User: A greasy, partly aromatic strip with charged groups around its rim poses a double problem: a binder has to cover the strip closely and still answer the charges. The target here is the type IV pilus assembly PilM-like protein from Pasteurellaceae, possibly one domain of it, and the binder is a nanobody.
Target sequence: MKKTNVVMPIGIWLRDNKVEAVWLEKPQWARNKPQINPAPEAHSATLPLMPQVNLPQRIMREMTVPIKPQRTNLLFISAILPNFVWERSIVVPQKLSDQECAQQCQHLLASELPVSLDKVWFDYHATPLKQGTLIEMSAVLIEHAKAHMEKFMPFKIHVLDSVSHALSRAFNHIKSDLPNDVLYLYADDDYCIAFQQKGYDFNILQNSGTDLTALFEQYCSRFDTKPENVCAYVRHDSEKHQQEFAQRGWIHCQTDLPMIALGLALWNVHA
Starting nanobody: DVQLVESGGGLVQPGGSLRLSCAASESNFSFDVLAWYRQGPGEQRELVAVIENDGKTIYADSVKGRFTISRDNAKNMVYLLMSNLRPEDTAVYYCNRLFEPPWGQGTQVTVSS

Predicted starting complex, target first:
Amino acid sequence: MKKTNVVMPIGIWLRDNKVEAVWLEKPQWARNKPQINPAPEAHSATLPLMPQVNLPQRIMREMTVPIKPQRTNLLFISAILPNFVWERSIVVPQKLSDQECAQQCQHLLASELPVSLDKVWFDYHATPLKQGTLIEMSAVLIEHAKAHMEKFMPFKIHVLDSVSHALSRAFNHIKSDLPNDVLYLYADDDYCIAFQQKGYDFNILQNSGTDLTALFEQYCSRFDTKPENVCAYVRHDSEKHQQEFAQRGWIHCQTDLPMIALGLALWNVHA
Amino acid sequence: DVQLVESGGGLVQPGGSLRLSCAASESNFSFDVLAWYRQGPGEQRELVAVIENDGKTIYADSVKGRFTISRDNAKNMVYLLMSNLRPEDTAVYYCNRLFEPPWGQGTQVTVSS
């Protein structure tokens, strides 16, 4: 019987001097039933970021489903905040090959970024449309990305994602059937983020503080829009937030899981 | 929307110093990644310096050791201290959030011998 390596994504986010880690496991009742594909269960741990702590071994000990270390590769995924990322979506009218998409991305990046391409890491994702191709692009300064990953030393980060994409996945994991054009509002300890995929346009705004009402008003003014559907999350949730969101008709997203790390754990290994 | 306004440009001799200022009227700098850019005559705009919300800095190779970017979040100000100026530093200098359009008016720096 041939053995196959399993890739297990681990979402990690640094908060103060601690790592918030999230991973997905098959429910124990379905573990030996390959014909059943239940929704995976998210698990989390908060671990100190210290030189003597072997984070991979600590995370494996927190898992509830036995894994075979020689057959399982842990893929550590972290993220970069929106203020450090260039993100753009375009639609081209032609159906493009993979090589043509790469060339379009490099051309646009060279024309729009105020730095040479050898100073950035960039990526794209192409989605075929009925009449054309959607290209979603992102870029980050290499020096910034390396400095961010060095915060986790001696522990290696394999993938850097954007916080906006991670949050989108987390919101949709917690709340099924969200509208495609929903405005996401996220409040953390001392910053907040508003973002929306409106048709083929991607809009994002990050501010200091946690006032989601002010953030919403700034978003609507900046992008000259009034979103019909809003989904909001606050890290330090309260009954005041529940009442405020209900009065505004906002969908209230609630979880005990670390939101960014959850979204990172949902990162798709196969595109 | 929020604008960042540049000032402090002028005419200086080679080897001189100049301090540029960038004021924000309505934004909170604590979570902004702010940058100085410049565009010389007939040249493309280039990144000069970046300052992150935690104060970490990134410099273009052409200005390392001569330019210093700093911020004062209480005053919503970002500064660029330019020392040992060269004629090649002649440009319109702009500040903005990293990667964010639109660009402001800029401030002219001219270094002439």
């Amino acid at each position: 019987m041939k053995k196959t390596n399993v890739v297990m994504p681990i979402g990690i986010w640094l908060r103060d001097n601690k790592v918030e880690a999230v991973w997905l496991e098959k429910p124990q009742w379905a573990r030996n039933k390959p014909q059943i594909n239940p929704a995976p269960e998210a698990h989390s741990a908060t671990l100190p970021l210290m030189p003597q702590v072997n984070l991979p071994q600590r995370i494996m000990r927190e898992m509830t489903v036995p894994i075979k270390p020689q057959r399982t590769n842990l893929l550590f995924i972290s993220a970069i905040l929106p203020n450090f990322v260039w993100e753009r979506s375009i639609v081209v009218p032609q159906k493009l090959s993979d090589q043509e998409c790469a060339q379009q991305c490099q051309h646009l990046l060279a024309s729009e970024l105020p730095v040479s391409l050898d100073k950035v890491w960039f990526d794209y994702h192409a989605t075929p449309l009925k009449q054309g191709t959607l290209i979603e692009m992102s870029a980050v300064l290499i020096e910034h990305a390396k400095a961010h990953m060095e915060k986790f030393m001696p522990f290696k980060i394999h993938v850097l994602d954007s916080v906006s994409h991670a949050l989108s996945r987390a919101f949709n994991h917690i709340k099924s059937d969200l509208p495609n054009d929903v405005l996401y509002l996220y409040a953390d300890d001392d910053y907040c983020i508003a973002f929306q995929q409106k048709g083929y346009d991607f809009n994002i705004l990050q501010n200091s503080g946690t006032d989601l009402t002010a953030l919403f008003e700034q978003y609507c003014s900046r992008f000259d829009t009034k979103p019909e559907n809003v989904c909001a999350y606050v890290r330090h949730d309260s009954e005041k937030h529940q009442q405020e969101f209900a009065q505004r008709g906002w969908i209230h997203c609630q979880t005990d899981l670390p939101m960014i790390a959850l979204g990172l754990a949902l990162w798709n290994v196969h595109a | 929307d929020v604008q960042l306004v540049e000032s402090g440009g002028g005419l200086v001799q080679p080897g001189g110093s100049l301090r540029l200022s960038c004021a924000a009227s309505e934004s909170n700098f604590s979570f902004d990644v702010l940058a100085w850019y410049r565009q010389g005559p007939g040249e493309q705009r280039e990144l000069v310096a970046v300052i992150e919300n935690d104060g970490k800095t990134i410099y273009a190779d052409s200005v390392k050791g001569r330019f210093t970017i700093s911020r004062d979040n209480a005053k919503n100000m970002v500064y660029l201290l330019m020392s040992n100026l060269r004629p090649e530093d002649t440009a319109v200098y702009y500040c903005n959030r990293l990667f964010e359009p639109p660009w402001g008016q800029g401030t002219q720096v001219t270094v002439s011998s």
What does the starting design do at this site?

Model: Every pose and every outcome discussed here is calculated, and none has been measured in a laboratory. Residue numbers simply count along each chain, so they don't follow an antibody numbering scheme.

The target's strip includes F84, V85, W86, L113, P114, V115 and L141. Around it lie K119, K151 and R222, which are positive, E143, which is negative, and H144. In the starting model, the binder's F99 in CDR3 packs on V85, W86, L113 and L141, while its L98 also meets L141. Binder V33 in CDR1 covers N83 and F84, and I58 in CDR2 lies on E143 and H144. At the rim, binder D61 pairs with K119, and both D1 and E100 pair with R222. This design is the first reference, and any edit that beats it is carried forward.

User: The first trial is F31I/K56F. It swaps an aromatic for a branched aliphatic in CDR1 and a positive charge for an aromatic in CDR2. What happens?

Model: The pair is predicted to improve binding, so both edits enter the reference. F31 packs on the target's D190, Y191, N207 and S208, and its backbone hydrogen-bonds to N83; I31 keeps only the packing on S208. K56 has no steady partner, whereas F56 packs on A147. The new nonpolar contact at 56 may outweigh the losses at 31, but the edits are not separated.

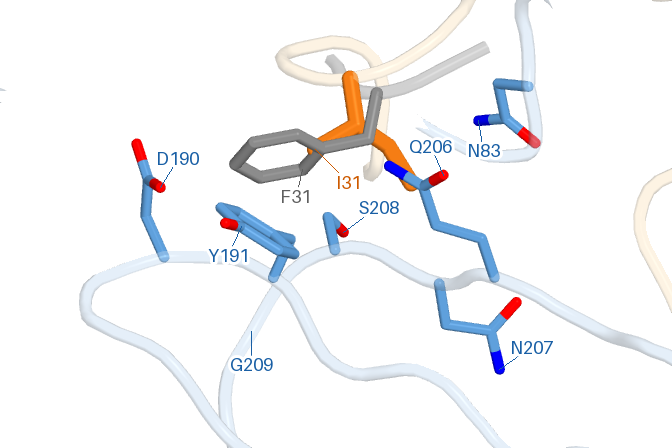
F31I beside target residues N83, D190, Y191, Q206, N207, S208 and G209, with the old side chain gray, the new one orange and the target blue. Dashes in these pictures mark polar contacts in a single prediction; the description keeps to bonds found in a majority of the models.

User: Next is V33F, also in CDR1. Does a large aromatic suit that position?

Model: V33F scores far below the reference, which stays as it is. V33 packs on the target's F84, but with F33 the model no longer settles on a trustworthy placement, so no contact can be read from it. The likeliest reason is size: phenylalanine is much bulkier than valine and may not fit here.

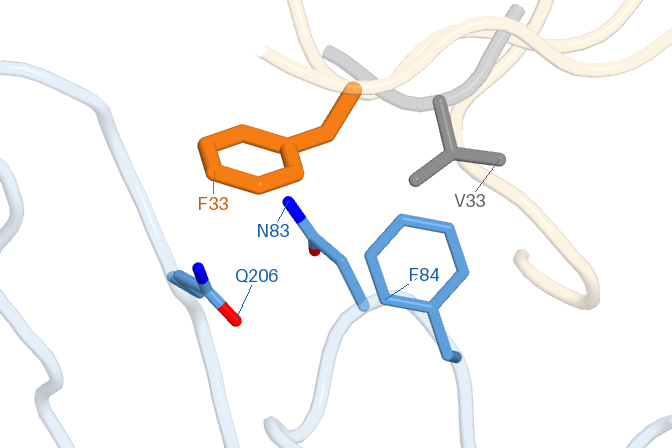
V33F beside target residues N83, F84 and Q206.

User: Then I58V in CDR2, which trims a single carbon from the side chain. How much does that matter?

Model: A great deal: the edit is expected to reduce affinity strongly, and I58 stays. I58 packs on the target's L141, E143 and H144, while V58 holds on to E143 alone. The shorter side chain probably covers too little of this patch. Binder D32 gains a hydrogen bond to Q206, which evidently doesn't make up for it.

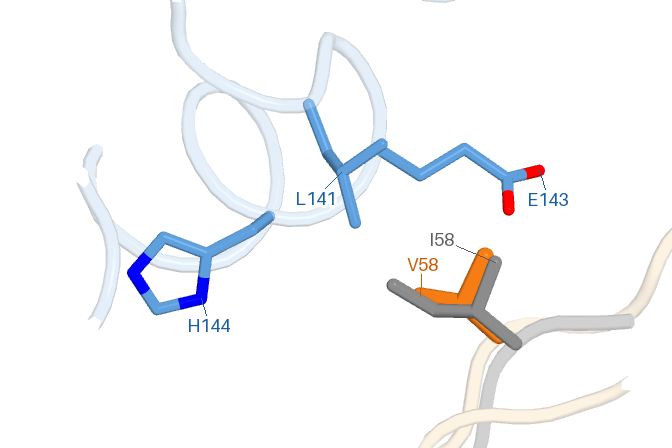
I58V beside target residues L141, E143 and H144.

User: What about F56L/I58M, two nonpolar replacements made together in CDR2?

Model: The double edit comes out far behind in the prediction and is not kept. In the reference, F56 packs on the target's A147 and I58 on L141, E143 and H144. Neither L56 nor M58 has a position the model is sure of. Being nonpolar seems not to be enough, and shape may matter too, though this trial can't say which edit does the harm.

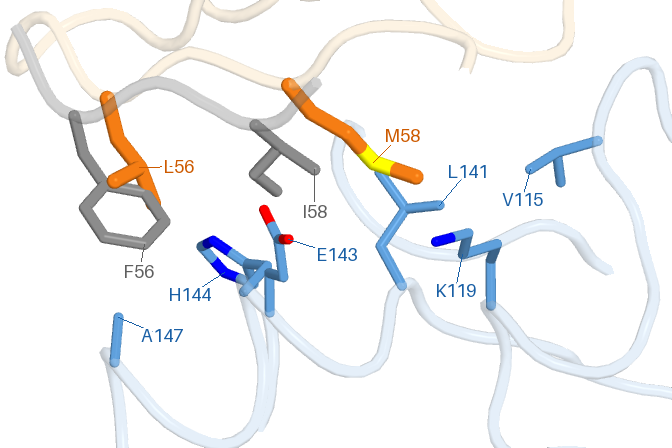
I58M and F56L beside target residues V115, K119, L141, E143, H144 and A147.

User: F56Y keeps the ring at 56 and adds a hydroxyl. Is that tolerated?

Model: No, it is predicted to impair binding severely, and F56 remains. Both F56 and Y56 pack on the target's A147, so the contacts don't explain the drop. One possibility is that the polar hydroxyl is poorly served in a spot whose listed partner is just an alanine.

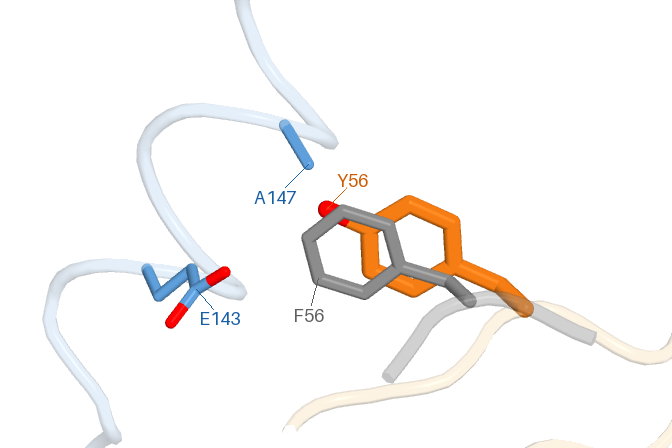
F56Y beside target residues E143 and A147.

User: Back in CDR1, V33P puts a proline where the valine is. What does that do?

Model: V33P scores above the reference and is carried forward. V33 packs on the target's F84; P33 keeps that contact and adds N83. Proline is compact and largely nonpolar, which may let it lie against both residues without the bulk of a large ring.

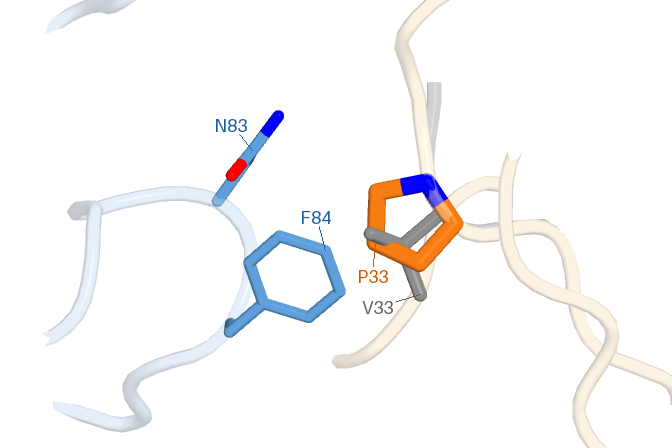
V33P beside target residues N83 and F84.

User: With P33 in place, F56Y is tried again. Does the new background change the answer?

Model: It doesn't: F56Y again falls far short of the reference in the prediction, and F56 is retained. The picture is the same, with either ring packing on the target's A147. The repeat makes an effect of the added hydroxyl more plausible, but the contacts still don't show how it arises.

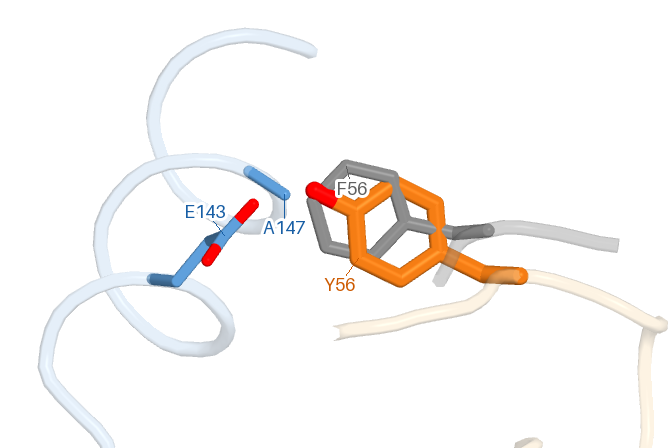
F56Y, now alongside P33, beside target residues E143 and A147.

User: E52L/D54I replaces two acids in CDR2 with aliphatic side chains. Does more grease help?

Model: The pair is expected to reduce affinity by a large margin, so both acids stay. E52 packs on the target's F84 and H144 and hydrogen-bonds to H144, while D54 forms a salt bridge with K151. L52 packs on E143 and H144 instead, and I54 makes only slight contact with A147. The binder also shifts as a whole, and L47 loses its backbone hydrogen bond to P114 and its packing on L141. Loss of the acids' polar and charged partners is a reasonable explanation, but the two edits can't be told apart.

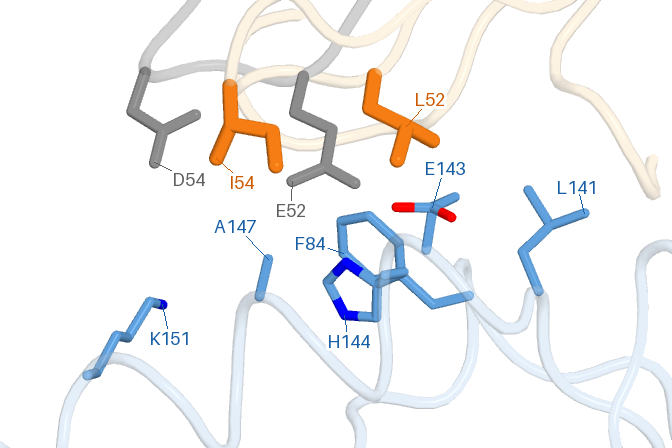
E52L and D54I beside target residues F84, L141, E143, H144, A147 and K151.

User: I31V/P33A makes two CDR1 side chains smaller. What is the result?

Model: This trial comes out behind the reference, which keeps I31 and P33. I31 packs on the target's Y191 and S208, and V31 keeps only S208. P33 packs on N83 and F84, and A33 keeps only F84. Both smaller side chains give up a neighbor, so lost coverage probably contributes, in shares that remain unknown.

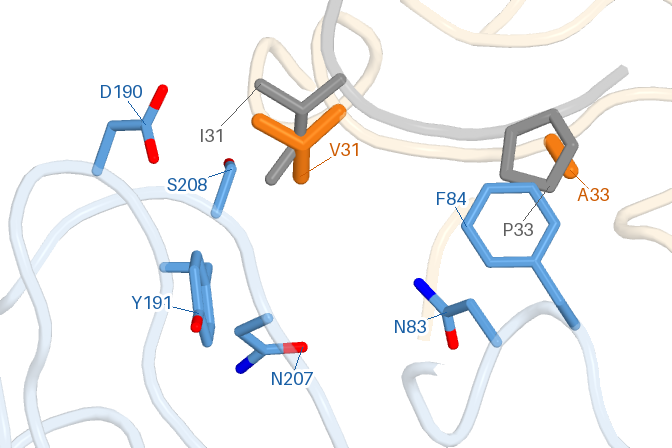
I31V and P33A beside target residues N83, F84, D190, Y191, N207 and S208.

User: In CDR3, F99M trades an aromatic ring for a flexible nonpolar chain. Can methionine do the same job?

Model: Not in the model: F99M scores far below the reference, and F99 stays. F99 packs on the target's F84, V85, W86, L113 and L141. M99 still reaches F84, V85 and W86 but loses L113 and L141, and L47 nearby loses P114. A flat ring appears better able to span this strip than a flexible chain.

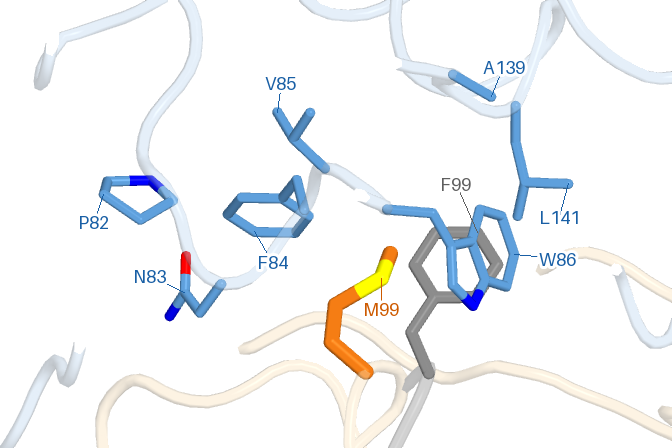
F99M beside target residues P82, N83, F84, V85, W86, A139 and L141.

User: L98V/E100D shortens the residues on either side of F99 while keeping their chemical character. Is that harmless?

Model: It is predicted to impair binding, so L98 and E100 are kept. The edited positions look unchanged, since V98 still packs on the target's L141 and D100 still pairs with R222. The differences lie elsewhere. N28 and S30 gain hydrogen bonds to S208 and N83, and F99 adds V140, but I31 loses S208, D32 loses its hydrogen bond to N83, and L47 loses P114. The shorter side chains may disturb the fit around them, though the contacts don't settle it.

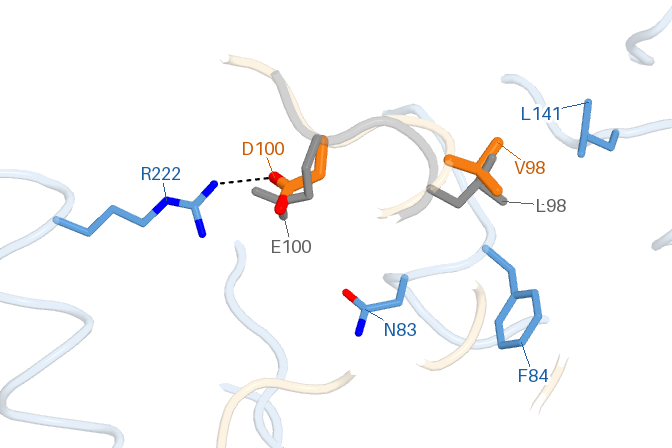
L98V and E100D beside target residues N83, F84, L141 and R222.

User: N53P/F99W combines a proline in CDR2 with a larger aromatic in CDR3. How does it fare?

Model: The combination scores above the reference, and both edits are carried forward. N53 has no steady partner, whereas P53 packs on the target's F84. W99 keeps V85, W86, L113 and L141, adds P114, and its side chain hydrogen-bonds to the backbone of F84. Tryptophan offers a wider ring system plus a polar N–H, which suits a greasy strip with exposed backbone. Still, the gain belongs to the pair, as neither edit is tested alone.

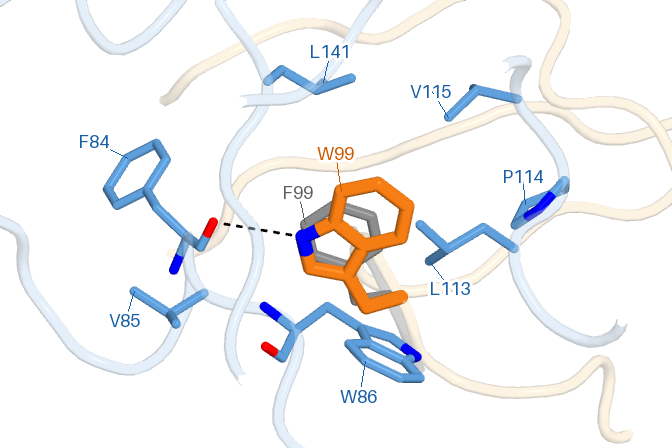
F99W beside target residues F84, V85, W86, L113, P114, V115 and L141.

User: If a larger aromatic is worth trying at 99, what about F56W in CDR2?

Model: F56W comes out behind in the prediction, and F56 stays. W56 packs on the target's A147 just as F56 does, and Q44 even gains a hydrogen bond to the backbone of S111, so the contacts don't account for the loss. Tryptophan's extra bulk may simply be unwelcome here.

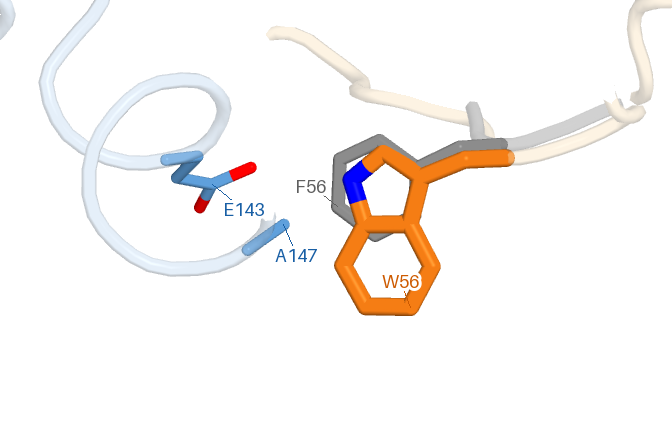
F56W beside target residues E143 and A147.

User: W99Q keeps some hydrogen-bonding ability at 99 but removes the aromatic surface. Which matters more?

Model: The surface, it seems: W99Q is expected to reduce affinity drastically, and W99 remains. W99 packs on the target's V85, W86, L113, P114 and L141 and hydrogen-bonds to the backbone of F84. With Q99 the model has no reliable placement to offer. A polar, non-aromatic side chain is probably a poor match for so nonpolar a strip.

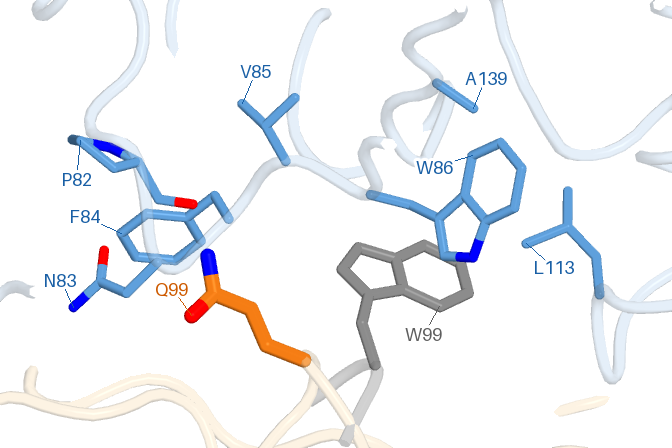
W99Q laid onto the earlier design's pose, beside target residues P82, N83, F84, V85, W86, L113 and A139.

User: P53F/Y59F puts a ring at 53 and removes a hydroxyl at 59, both on the CDR2 side. Better or worse?

Model: Worse, as the pair scores below the reference and is dropped. P53 packs on the target's F84, but F53 finds no steady partner. Residue 59 only grazes E143 with either side chain. The backbone hydrogen bond from I31 to N83 also disappears. The larger ring at 53 may not settle where the compact proline does, although Y59F can't be cleared of a part in the loss.

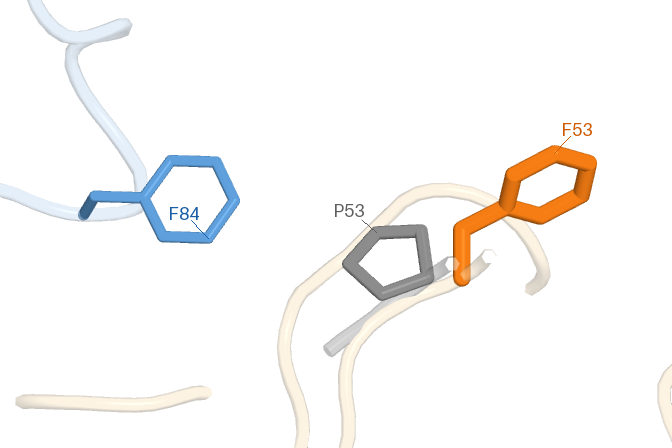
P53F beside target residue F84.

User: And E52Y/P101E, which removes an acid in CDR2 and adds one in CDR3?

Model: It is predicted to bind about as well as the reference, so nothing changes and E52 and P101 stay. Y52 still packs on the target's F84 and H144 but lacks E52's hydrogen bond to H144. Neither P101 nor E101 has a steady partner. F56 gains packing on H144, while E100 loses its salt bridge with R222. These gains and losses may roughly cancel.

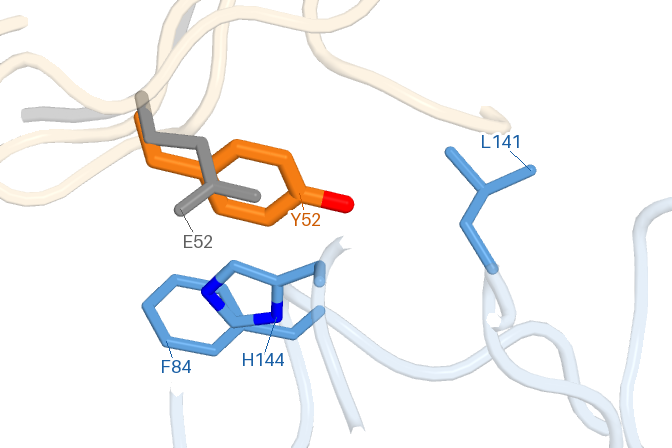
E52Y beside target residues F84, L141 and H144.

User: Which design stands at the end, and what does it carry?

Model: The best design is the reference after N53P/F99W. It carries F31I, V33P, N53P, K56F and F99W, and is predicted to bind far better than the starting nanobody.
Final nanobody: DVQLVESGGGLVQPGGSLRLSCAASESNFSIDPLAWYRQGPGEQRELVAVIEPDGFTIYADSVKGRFTISRDNAKNMVYLLMSNLRPEDTAVYYCNRLWEPPWGQGTQVTVSS

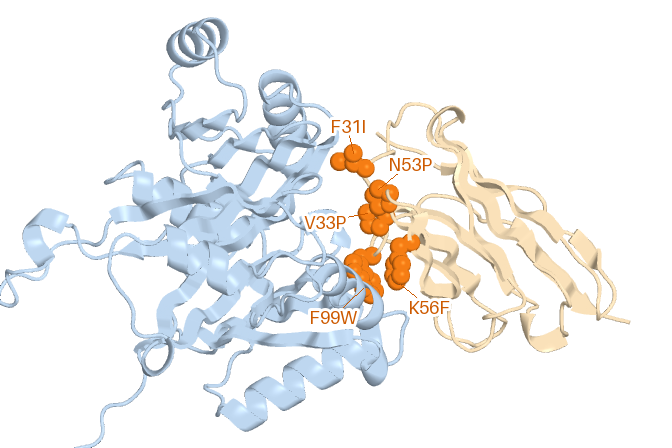
The whole final complex, with the target pale blue, the binder pale orange and the side chains that differ from the start shown as orange spheres.

User: So what does this target want from a binder?

Model: The predictions favor a broad aromatic at binder position 99, lying on V85, W86, L113, P114 and L141. Phenylalanine serves, and tryptophan is in the best design, though it arrived together with P53. Methionine and glutamine both fare badly there.

Position 58 favors isoleucine, which covers L141, E143 and H144; valine is clearly too little. Position 56 favors a plain phenylalanine against A147. Tyrosine and tryptophan lose despite making the same contact, and leucine fails in company with I58M.

Around F84, compact side chains do best. Proline beats valine at 33, and phenylalanine there is strongly disfavored. Proline also looks suitable at 53, but only paired edits speak for it. At 31, isoleucine is acceptable, with its own contribution unresolved.

At the rim, acids match the positive charges: D54 with K151, D61 with K119 and E100 with R222. Replacing E52 and D54 together with aliphatics is costly. E52 alone is less clearly essential, since tyrosine there, alongside P101E, does about as well. D61 is never varied, so its value is only inferred from its contact.

The pattern to avoid is judging by greasiness alone. The predictions favor a wide ring on the strip, compact groups beside F84, and acids kept where the target is positive.